# Antibody substitutions against the RRM domain of Binding partner of ACD11 1

The target was the RRM domain of Binding partner of ACD11 1 from Arabidopsis thaliana.

Target sequence: RSVKVGNLSSGATEHDIKEFFSFSGEVESIDIQSNEHSAYVTFKETQGAETAVLLSGASIADQSVIIELAPN

Starting antibody Fv, with heavy (HC) and light (LC) chains each numbered sequentially: VH: EVQLVQSGAEVKKPGESLKISCKGSGYDFTSSALGWVRQMPGKGLEWMGYIFLKFKLIRYSEKFKVQVTISADKSISTAYLQWSSLKASDTAMYYCARLLIGLDVLQLLDVWGQGTLVTVSS VL: DIVMTQTPLSLSVTPGQPASISCRSSQSLLGSLGINNLHWYLQKPGQSPQLLIYEVSNRYSGVPDRFSGSGSGTDFTLKISRVEAEDVGVYYCMQALGETLTFGQGTKVEIK

Co-folded model of the target and the binder:
Amino acid sequence: RSVKVGNLSSGATEHDIKEFFSFSGEVESIDIQSNEHSAYVTFKETQGAETAVLLSGASIADQSVIIELAPN
Amino acid sequence: EVQLVQSGAEVKKPGESLKISCKGSGYDFTSSALGWVRQMPGKGLEWMGYIFLKFKLIRYSEKFKVQVTISADKSISTAYLQWSSLKASDTAMYYCARLLIGLDVLQLLDVWGQGTLVTVSS
Amino acid sequence: DIVMTQTPLSLSVTPGQPASISCRSSQSLLGSLGINNLHWYLQKPGQSPQLLIYEVSNRYSGVPDRFSGSGSGTDFTLKISRVEAEDVGVYYCMQALGETLTFGQGTKVEIK
Repeated sequence: RSVKVGNLSSGATEHDIKEFFSFSGEVESIDIQSNEHSAYVTFKETQGAETAVLLSGASIADQSVIIELAPN
Repeated sequence: EVQLVQSGAEVKKPGESLKISCKGSGYDFTSSALGWVRQMPGKGLEWMGYIFLKFKLIRYSEKFKVQVTISADKSISTAYLQWSSLKASDTAMYYCARLLIGLDVLQLLDVWGQGTLVTVSS
Repeated sequence: DIVMTQTPLSLSVTPGQPASISCRSSQSLLGSLGINNLHWYLQKPGQSPQLLIYEVSNRYSGVPDRFSGSGSGTDFTLKISRVEAEDVGVYYCMQALGETLTFGQGTKVEIK
């Protein structure tokens, strides 16, 4: 149900992340790892994570991100 | 009615550049991905990649990522497939198709253009 | 890449008789909601491909009920209960689970 978002811009806000991933499904939680330039996004449904991975390479806050399935 | 209309057939020589187009109508062009499929003479269908303007995302299949450039102009709802230097092996029919992602399906090609025949010969 | 294998590659059918096409994938196409990401297309002579059946068994709008699909996991079948002249063409299965979409080789259906 979760994805890791890598190469995340330091300018990306929780709002930016939530708005982007709402395309994939209902977002349950967002955990931003500022020191790693990453975030973890958890969806209410597993399909949200599957759809989100298909969008890897898309831009959030004008920076291309890497989206991959996360454990747990 | 959702429609994809492609540019006309092309006859080219090796080494020439080419840009073919696919214009979408009847839907929000930026909210769905637009993909390209190659069909070499007498052969099956090959996925080339897509553009998804909403996410500023262009994705290529491994085979095609150095051979073509996919682009679009959202102001005229048009996607493009282009070559900088054509080879005889680029002779094929090229289709555009709308790719639905993440609605009620994970991925689906639901509407196809009429195709653009590209012939590259000396 | 997920490899899609169709059998037979060519099929010659007497009008009014049934036809069956098999499609196998190199890995399961089952998604997280229990949906198999397998679609069927028909390319009639001289035409672009058209969507026939999506997600294994759902007929696309305007597709006659003589077309049906079944299967799960890695093994899928398209059936035509009574082949008509307008059904001539090449049938392709396509997997839509992977990042790269892949088609089967195609099955050419002819009237004999």

All structures and outcomes described here were computed rather than measured.

## 1. HC L57W

HC Leu57, in CDR-H2, lay against target Leu55, Gly57 and Ala58. Its replacement by tryptophan produced far weaker predicted binding, and the starting design remained the parent. The mutant could not be placed reliably on the target. The indole was probably too large for a site where leucine sat close to small target residues.

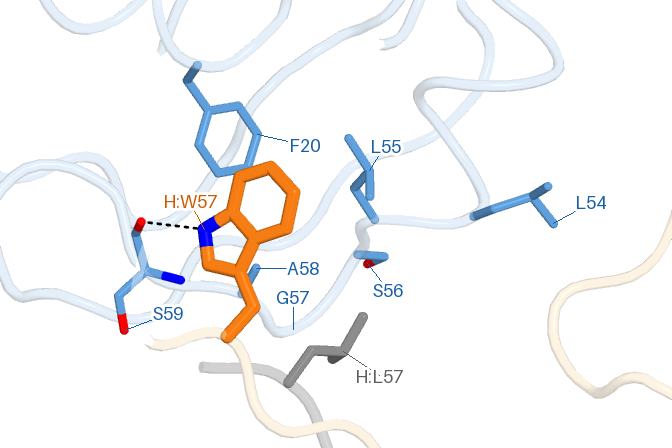
HC L57W is shown with target Leu55, Gly57 and Ala58, the old side chain in gray, the new in orange and target residues in blue. The close-ups each come from a single predicted structure, whose polar contacts are dashed; the text follows the consensus of the predictions, so the two can differ.

## 2. HC F55I/G102L

HC Phe55, in CDR-H2, contacted target Phe20, Phe23, Leu55 and Ala58 and shared a backbone hydrogen bond with Ser59. HC Gly102, in CDR-H3, grazed target Thr51. The double substitution strongly disfavored modelled binding and was dropped. No dependable binding geometry emerged. Lost aromatic packing or crowding at the former glycine could have been responsible, but the two were not separated.

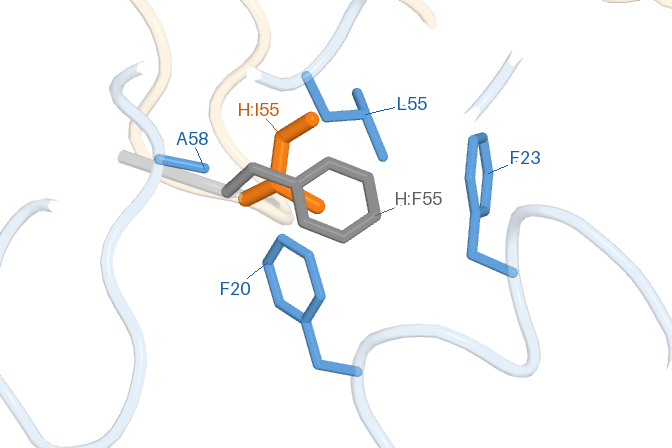
HC F55I is overlaid on the parent's pose beside target Phe20, Phe23, Leu55 and Ala58.

## 3. HC R59L

HC Arg59, in CDR-H2, donated hydrogen bonds to the backbone of target Leu54 and Ser56. Under R59L, predicted binding was essentially unaffected, and the parent was kept. Leucine made no persistent contact, suggesting that the arginine's bonds contributed little on balance, perhaps because water could replace them.

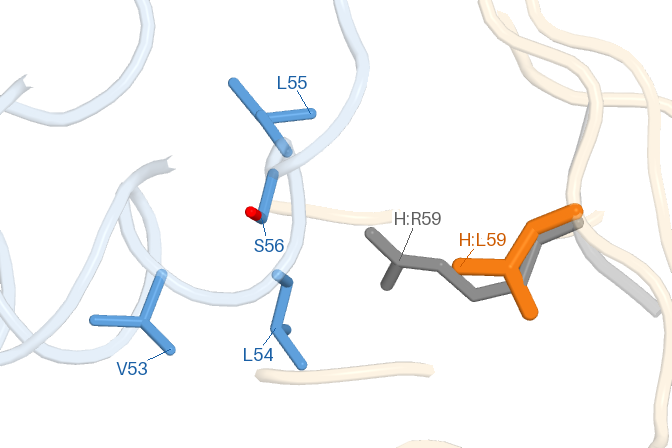
HC R59L is shown with target Val53, Leu54, Leu55 and Ser56.

## 4. HC R59M

The same backbone-bonding arginine was changed to methionine. This substitution was roughly neutral for computed binding and was not adopted. The flexible, uncharged side chain only brushed target Ser56, again implying that positive charge was dispensable here.

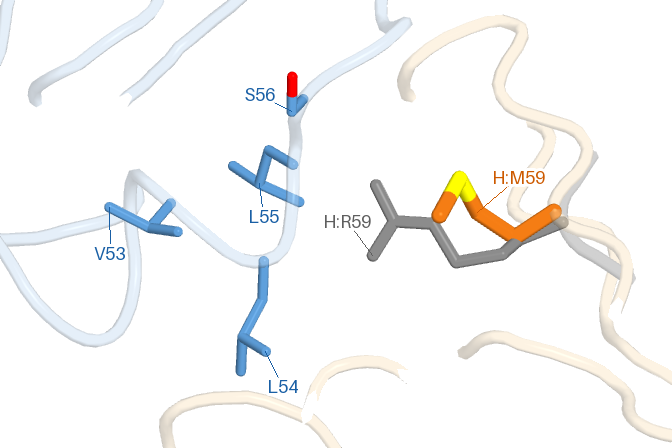
HC R59M is shown beside target Val53 through Ser56.

## 5. HC L106R

HC Leu106, in CDR-H3, rested on target Glu50 and Leu54. Arginine produced almost unaltered predicted binding, so leucine stayed. HC Arg106 still contacted target Leu54 and hydrogen-bonded to the backbone of Glu50. Its aliphatic stem probably stood in for leucine, while the new bond may only have repaid the cost of desolvation.

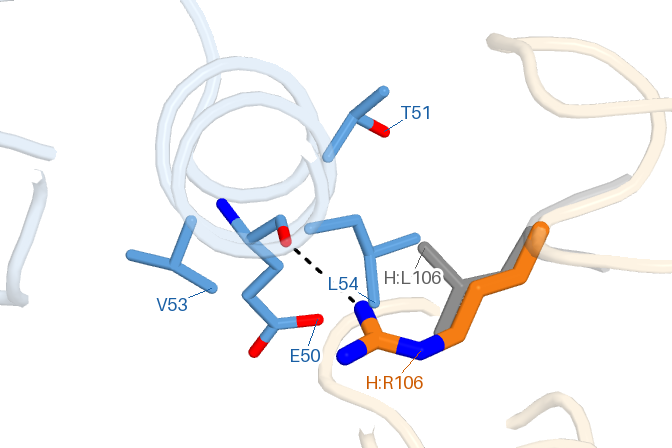
HC L106R is shown with target Glu50, Thr51, Val53 and Leu54.

## 6. HC L103P

HC Leu103 had no lasting contact with the target. Proline at this CDR-H3 position favored predicted binding, and the mutant became the parent. HC Pro103 packed against target Ser24, and the backbone of neighboring HC Gly102 gained a hydrogen bond to target Thr51. Because proline restricts backbone rotation, it may have held the loop in a shape suited to both contacts.

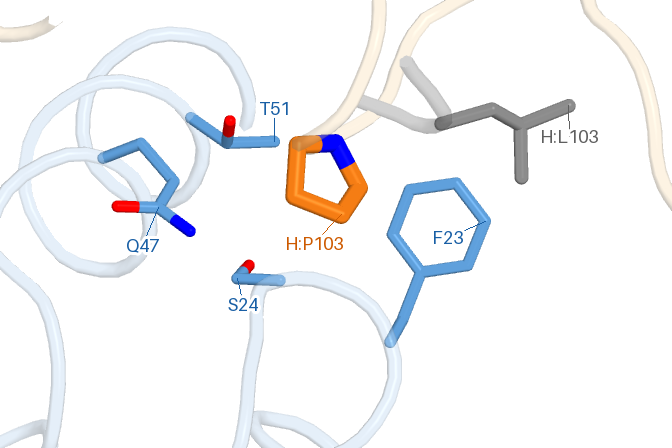
HC L103P is shown with target Phe23, Ser24, Gln47 and Thr51, the earlier binder overlaid on the new pose.

## 7. LC S32K

LC Ser32, in CDR-L1, touched target Thr46 and hydrogen-bonded to Glu50 through both its backbone and its hydroxyl. Under S32K, modelled binding was worse, and serine was retained. Lysine lay against both target residues and kept the backbone bond, but the side-chain bond disappeared. A short, well-placed donor apparently suited this glutamate better than a complementary charge on a long, flexible chain.

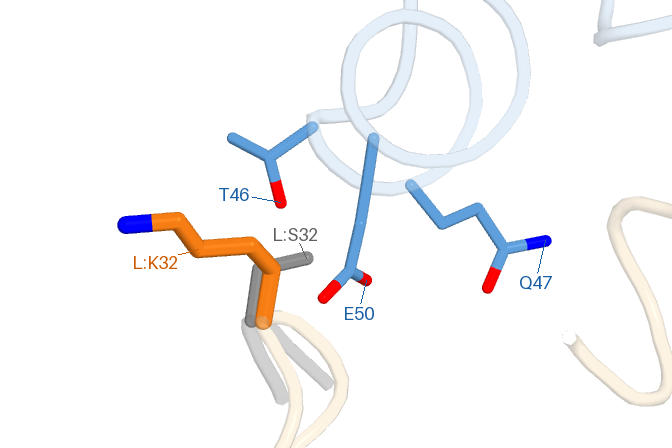
LC S32K is shown with target Thr46, Gln47 and Glu50.

## 8. LC L33W

LC Leu33, also in CDR-L1, leaned on target Gln47. Tryptophan was about neutral for predicted binding and was not carried forward. It packed against the same glutamine, while the bond between HC Gly102 and target Thr51 was lost. A larger nonpolar surface seemed to offer no net advantage beside this polar residue.

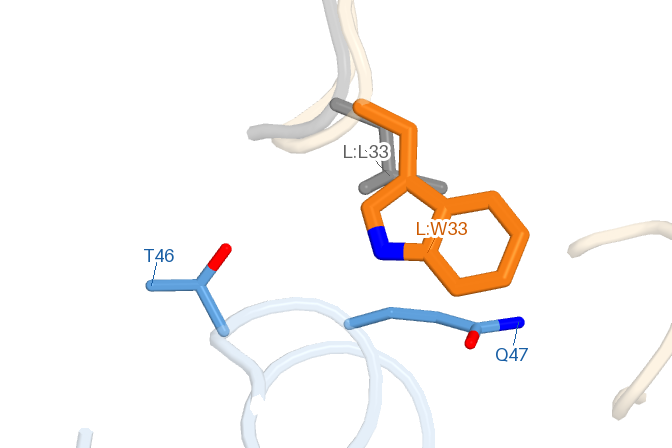
LC L33W is shown with target Thr46 and Gln47.

## 9. LC G31H

LC Gly31, in CDR-L1, made only glancing contact with target Glu50. Histidine left computed binding much as it was, and the parent stood. The imidazole packed against that glutamate and hydrogen-bonded to it, but the backbone bond from LC Ser32 was lost. One interaction had plausibly been traded for another.

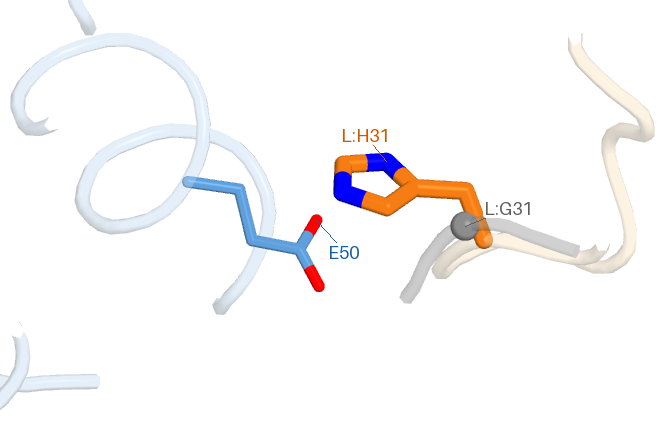
LC G31H is shown beside target Glu50.

## 10. HC L106I

In the current parent, HC Leu106 contacted target Glu50, Thr51 and Leu54. Isoleucine disfavored predicted binding and was set aside. It touched target Gln47 and Leu54, and HC Gly102 lost its bond to target Thr51. Branching next to the backbone may have disturbed the loop's fit. The missing bond alone was an insufficient explanation, since mutant 8 had tolerated its loss.

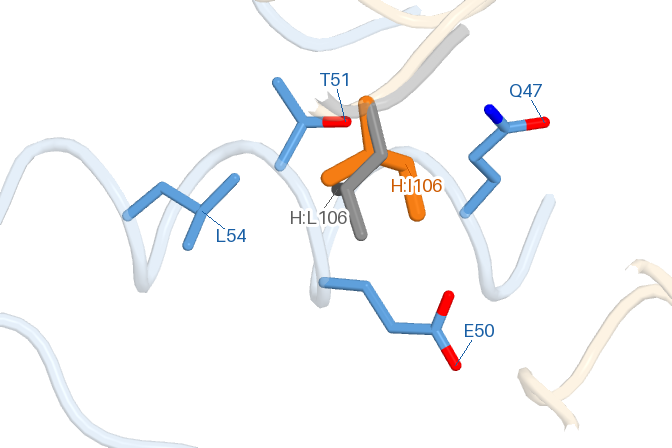
HC L106I is shown with target Gln47, Glu50, Thr51 and Leu54.

## 11. HC L106G

This substitution removed the leucine side chain that spanned target Glu50, Thr51 and Leu54. Under L106G, predicted binding was largely unaffected, and the parent was kept. Glycine scarcely reached target Leu54, but HC Pro103 gained contact with target Gln47, possibly in compensation. The site seemed to tolerate a missing side chain more readily than an ill-fitting one.

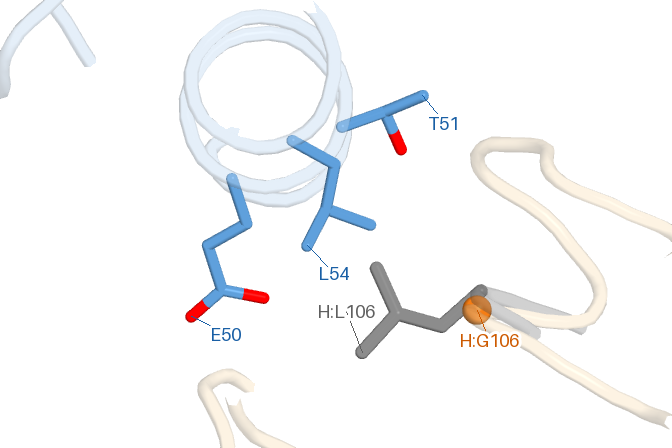
HC L106G is shown with target Glu50, Thr51 and Leu54.

## 12. HC F52L/F55D

HC Phe52 contacted target Phe23 and Leu55, both of which HC Phe55 also covered, along with target Phe20 and Ala58. Changing the two rings to leucine and aspartate was highly unfavorable for modelled binding, and both were retained. No reliable complex was obtained. A carboxylate on this nonpolar patch would probably be costly, as would the reduced packing, although neither substitution was tested alone.

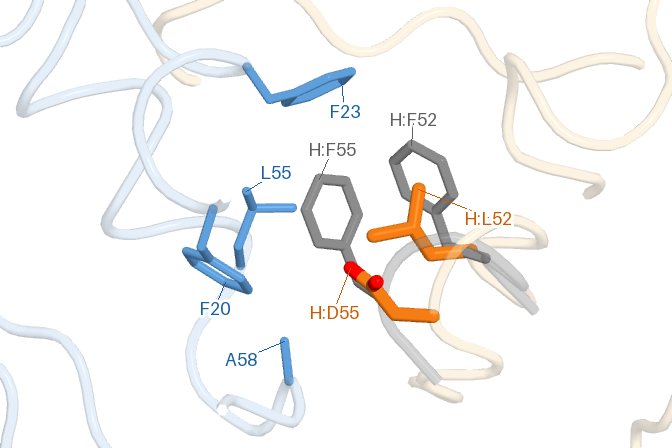
HC F52L/F55D is overlaid on the parent's pose beside target Phe20, Phe23, Leu55 and Ala58.

## 13. HC R59L

In the parent carrying HC Pro103, HC Arg59 still bonded to the backbone of target Leu54 and Ser56. Leucine again produced little change in predicted binding and was not adopted. It lightly touched both residues, while HC Pro103 lost contact with target Ser24. The arginine's bonds thus appeared dispensable in both backgrounds.

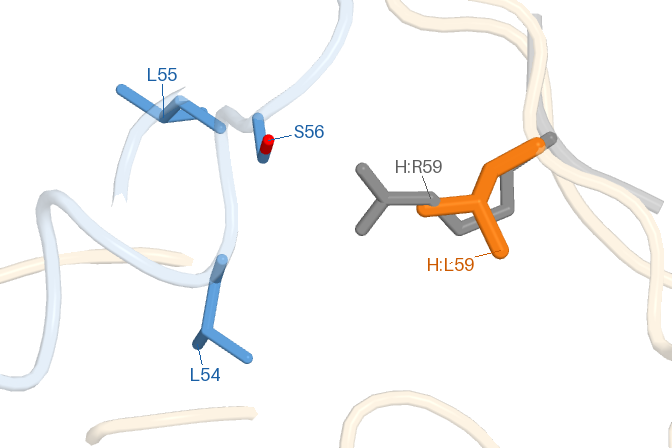
HC R59L is shown with target Leu54, Leu55 and Ser56.

## 14. LC L33D

LC Leu33 offered only nonpolar contact to target Gln47. Aspartate in its place favored computed binding, and this mutant, which kept HC L103P, became the parent. LC Asp33 preserved the packing and added a hydrogen bond to the glutamine. That polar pairing, which neither leucine nor tryptophan had made, may have outweighed repulsion from nearby target Glu50.

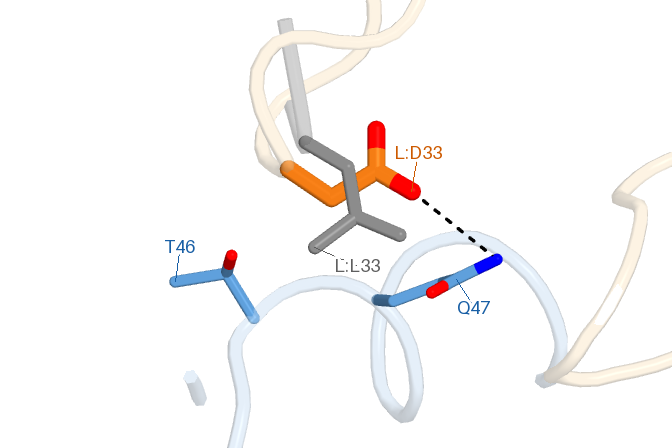
LC L33D is shown with target Thr46 and Gln47.

## 15. HC L106N

HC Leu106, still against target Glu50, Thr51 and Leu54, was changed to asparagine. Predicted binding was worse, and leucine stayed. The amide hydrogen-bonded to target Thr51 and touched Leu54, while LC Asp33 came into contact with target Glu50. Partial burial of the amide, or the meeting of two carboxylates, may have imposed a cost. Lost leucine packing alone was an unlikely cause, because glycine had been tolerated.

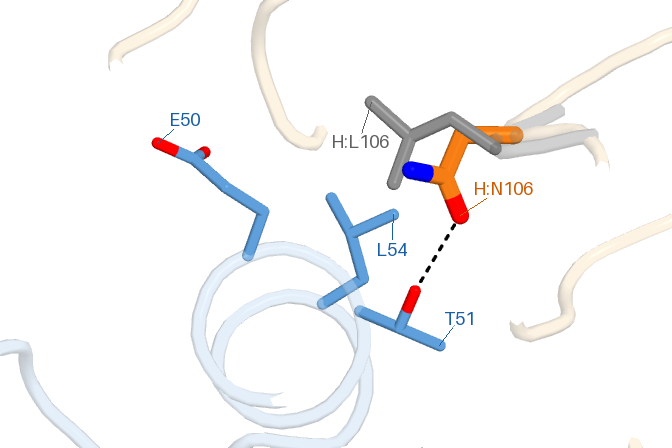
HC L106N is shown with target Glu50, Thr51 and Leu54.

## 16. HC S32Y/LC E99L

HC Ser32, in CDR-H1, had no stable target contact, and LC Glu99, in CDR-L3, just reached target Leu54. Their replacement by tyrosine and leucine was favorable for predicted binding, and both substitutions passed into the parent. LC Leu99 packed against target Leu54, HC Tyr32 made no consistent contact, and HC Lys54 lost its packing with target Phe23. Exchanging a charge for a hydrocarbon beside a leucine was a plausible benefit, but an indirect contribution from the tyrosine could not be excluded.

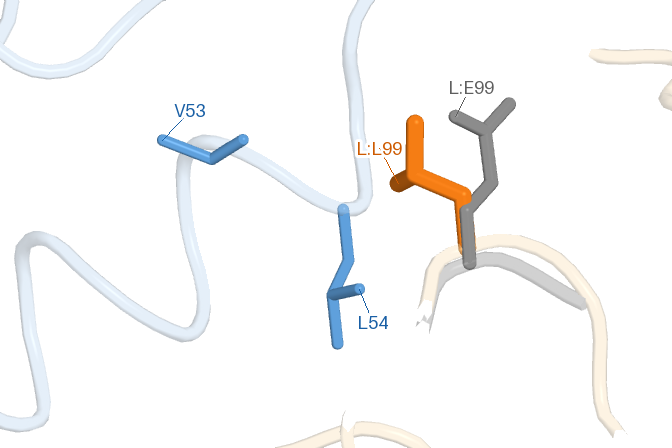
LC E99L is shown with target Val53 and Leu54.

## 17. HC I101G

HC Ile101, in CDR-H3, also lay against target Leu54. Glycine produced far weaker modelled binding and was rejected. The position no longer held any contact, and the antibody sat differently on the target. Isoleucine probably both supplied packing and braced the loop, two roles that flexible glycine could not fill.

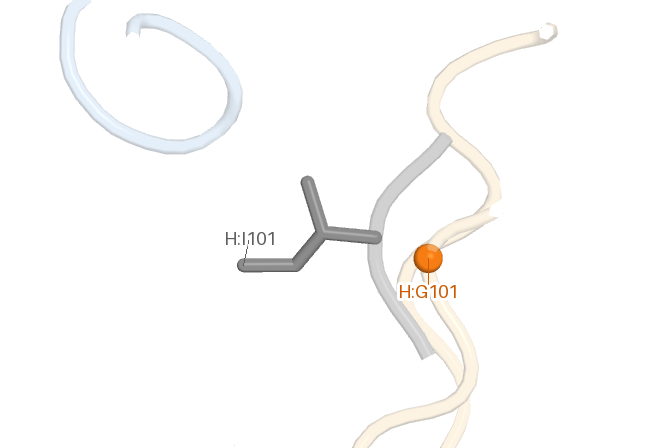
HC I101G is shown with the earlier binder overlaid on the new pose and no target residue within drawing range.

## 18. HC I101F/LC G31S

Phenylalanine replaced HC Ile101 beside target Leu54, and serine replaced LC Gly31 at the fringe of target Glu50. The pair strongly disfavored predicted binding, and the parent was kept. Serine remained marginal, whereas the ring contacted target Phe23 and Leu54. HC Gly102, Pro103 and Leu106 lost their respective interactions with target Thr51, Ser24 and Glu50. This pattern suggested that the bulkier residue displaced CDR-H3, although the two substitutions were not isolated.

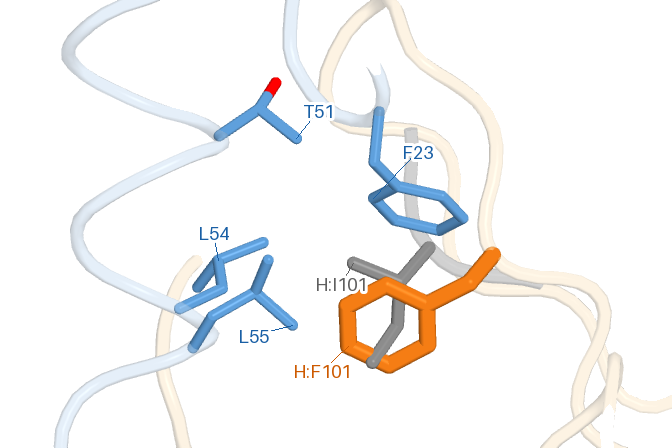
HC I101F is shown with target Phe23, Thr51, Leu54 and Leu55.

## The resulting design and the target's preferences

The best design combined HC S32Y/L103P with LC L33D/E99L. It was predicted to bind far better than the starting antibody, and its interface was modelled with confidence.

Final sequence: VH: EVQLVQSGAEVKKPGESLKISCKGSGYDFTSYALGWVRQMPGKGLEWMGYIFLKFKLIRYSEKFKVQVTISADKSISTAYLQWSSLKASDTAMYYCARLLIGPDVLQLLDVWGQGTLVTVSS VL: DIVMTQTPLSLSVTPGQPASISCRSSQSLLGSDGINNLHWYLQKPGQSPQLLIYEVSNRYSGVPDRFSGSGSGTDFTLKISRVEAEDVGVYYCMQALGLTLTFGQGTKVEIK

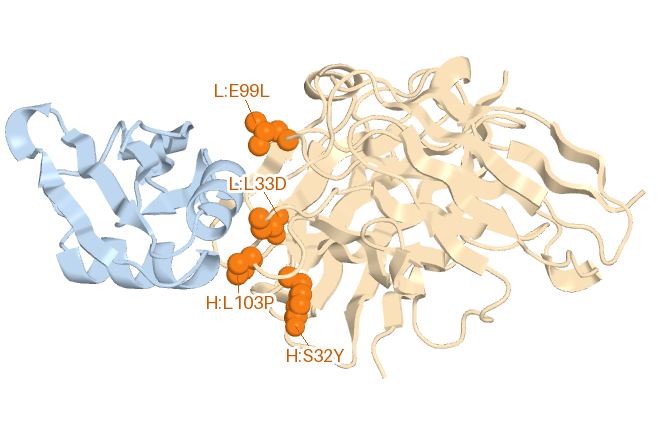
The whole final complex is shown with the target in pale blue, the binder in pale orange and side chains differing from the start as orange spheres.

The predictions favored close-fitting nonpolar cover for two neighboring surfaces. On the patch formed by target Phe20, Phe23, Leu55 and Ala58, they favored aromatic HC Phe52 and Phe55 beside the moderately sized HC Leu57. A backbone bond to target Ser59 and a salt bridge from HC Lys56 to target Asp62 bordered this patch. Around target Leu54, they favored aliphatic HC Ile101 and, in combination with HC Tyr32, LC Leu99. HC Leu106 and Gln107 added packing there, and HC Tyr50 bonded to the target backbone.

Near target Ser24 and Thr51, the preferred loop carried HC Gly102 followed by proline. Along the polar edge formed by target Thr46, Gln47 and Glu50, short polar side chains fared best: LC Ser32 and LC Asp33, although the aspartate's hydrogen bond did not persist in the final model.

HC position 59 tolerated leucine or methionine, and HC position 106 tolerated arginine or glycine, while isoleucine and asparagine there weakened predicted binding, as did lysine at LC position 32. The predictions weighed most heavily against tryptophan at HC position 57, glycine at HC position 101, and the double substitutions that replaced HC Phe55 or enlarged HC Ile101.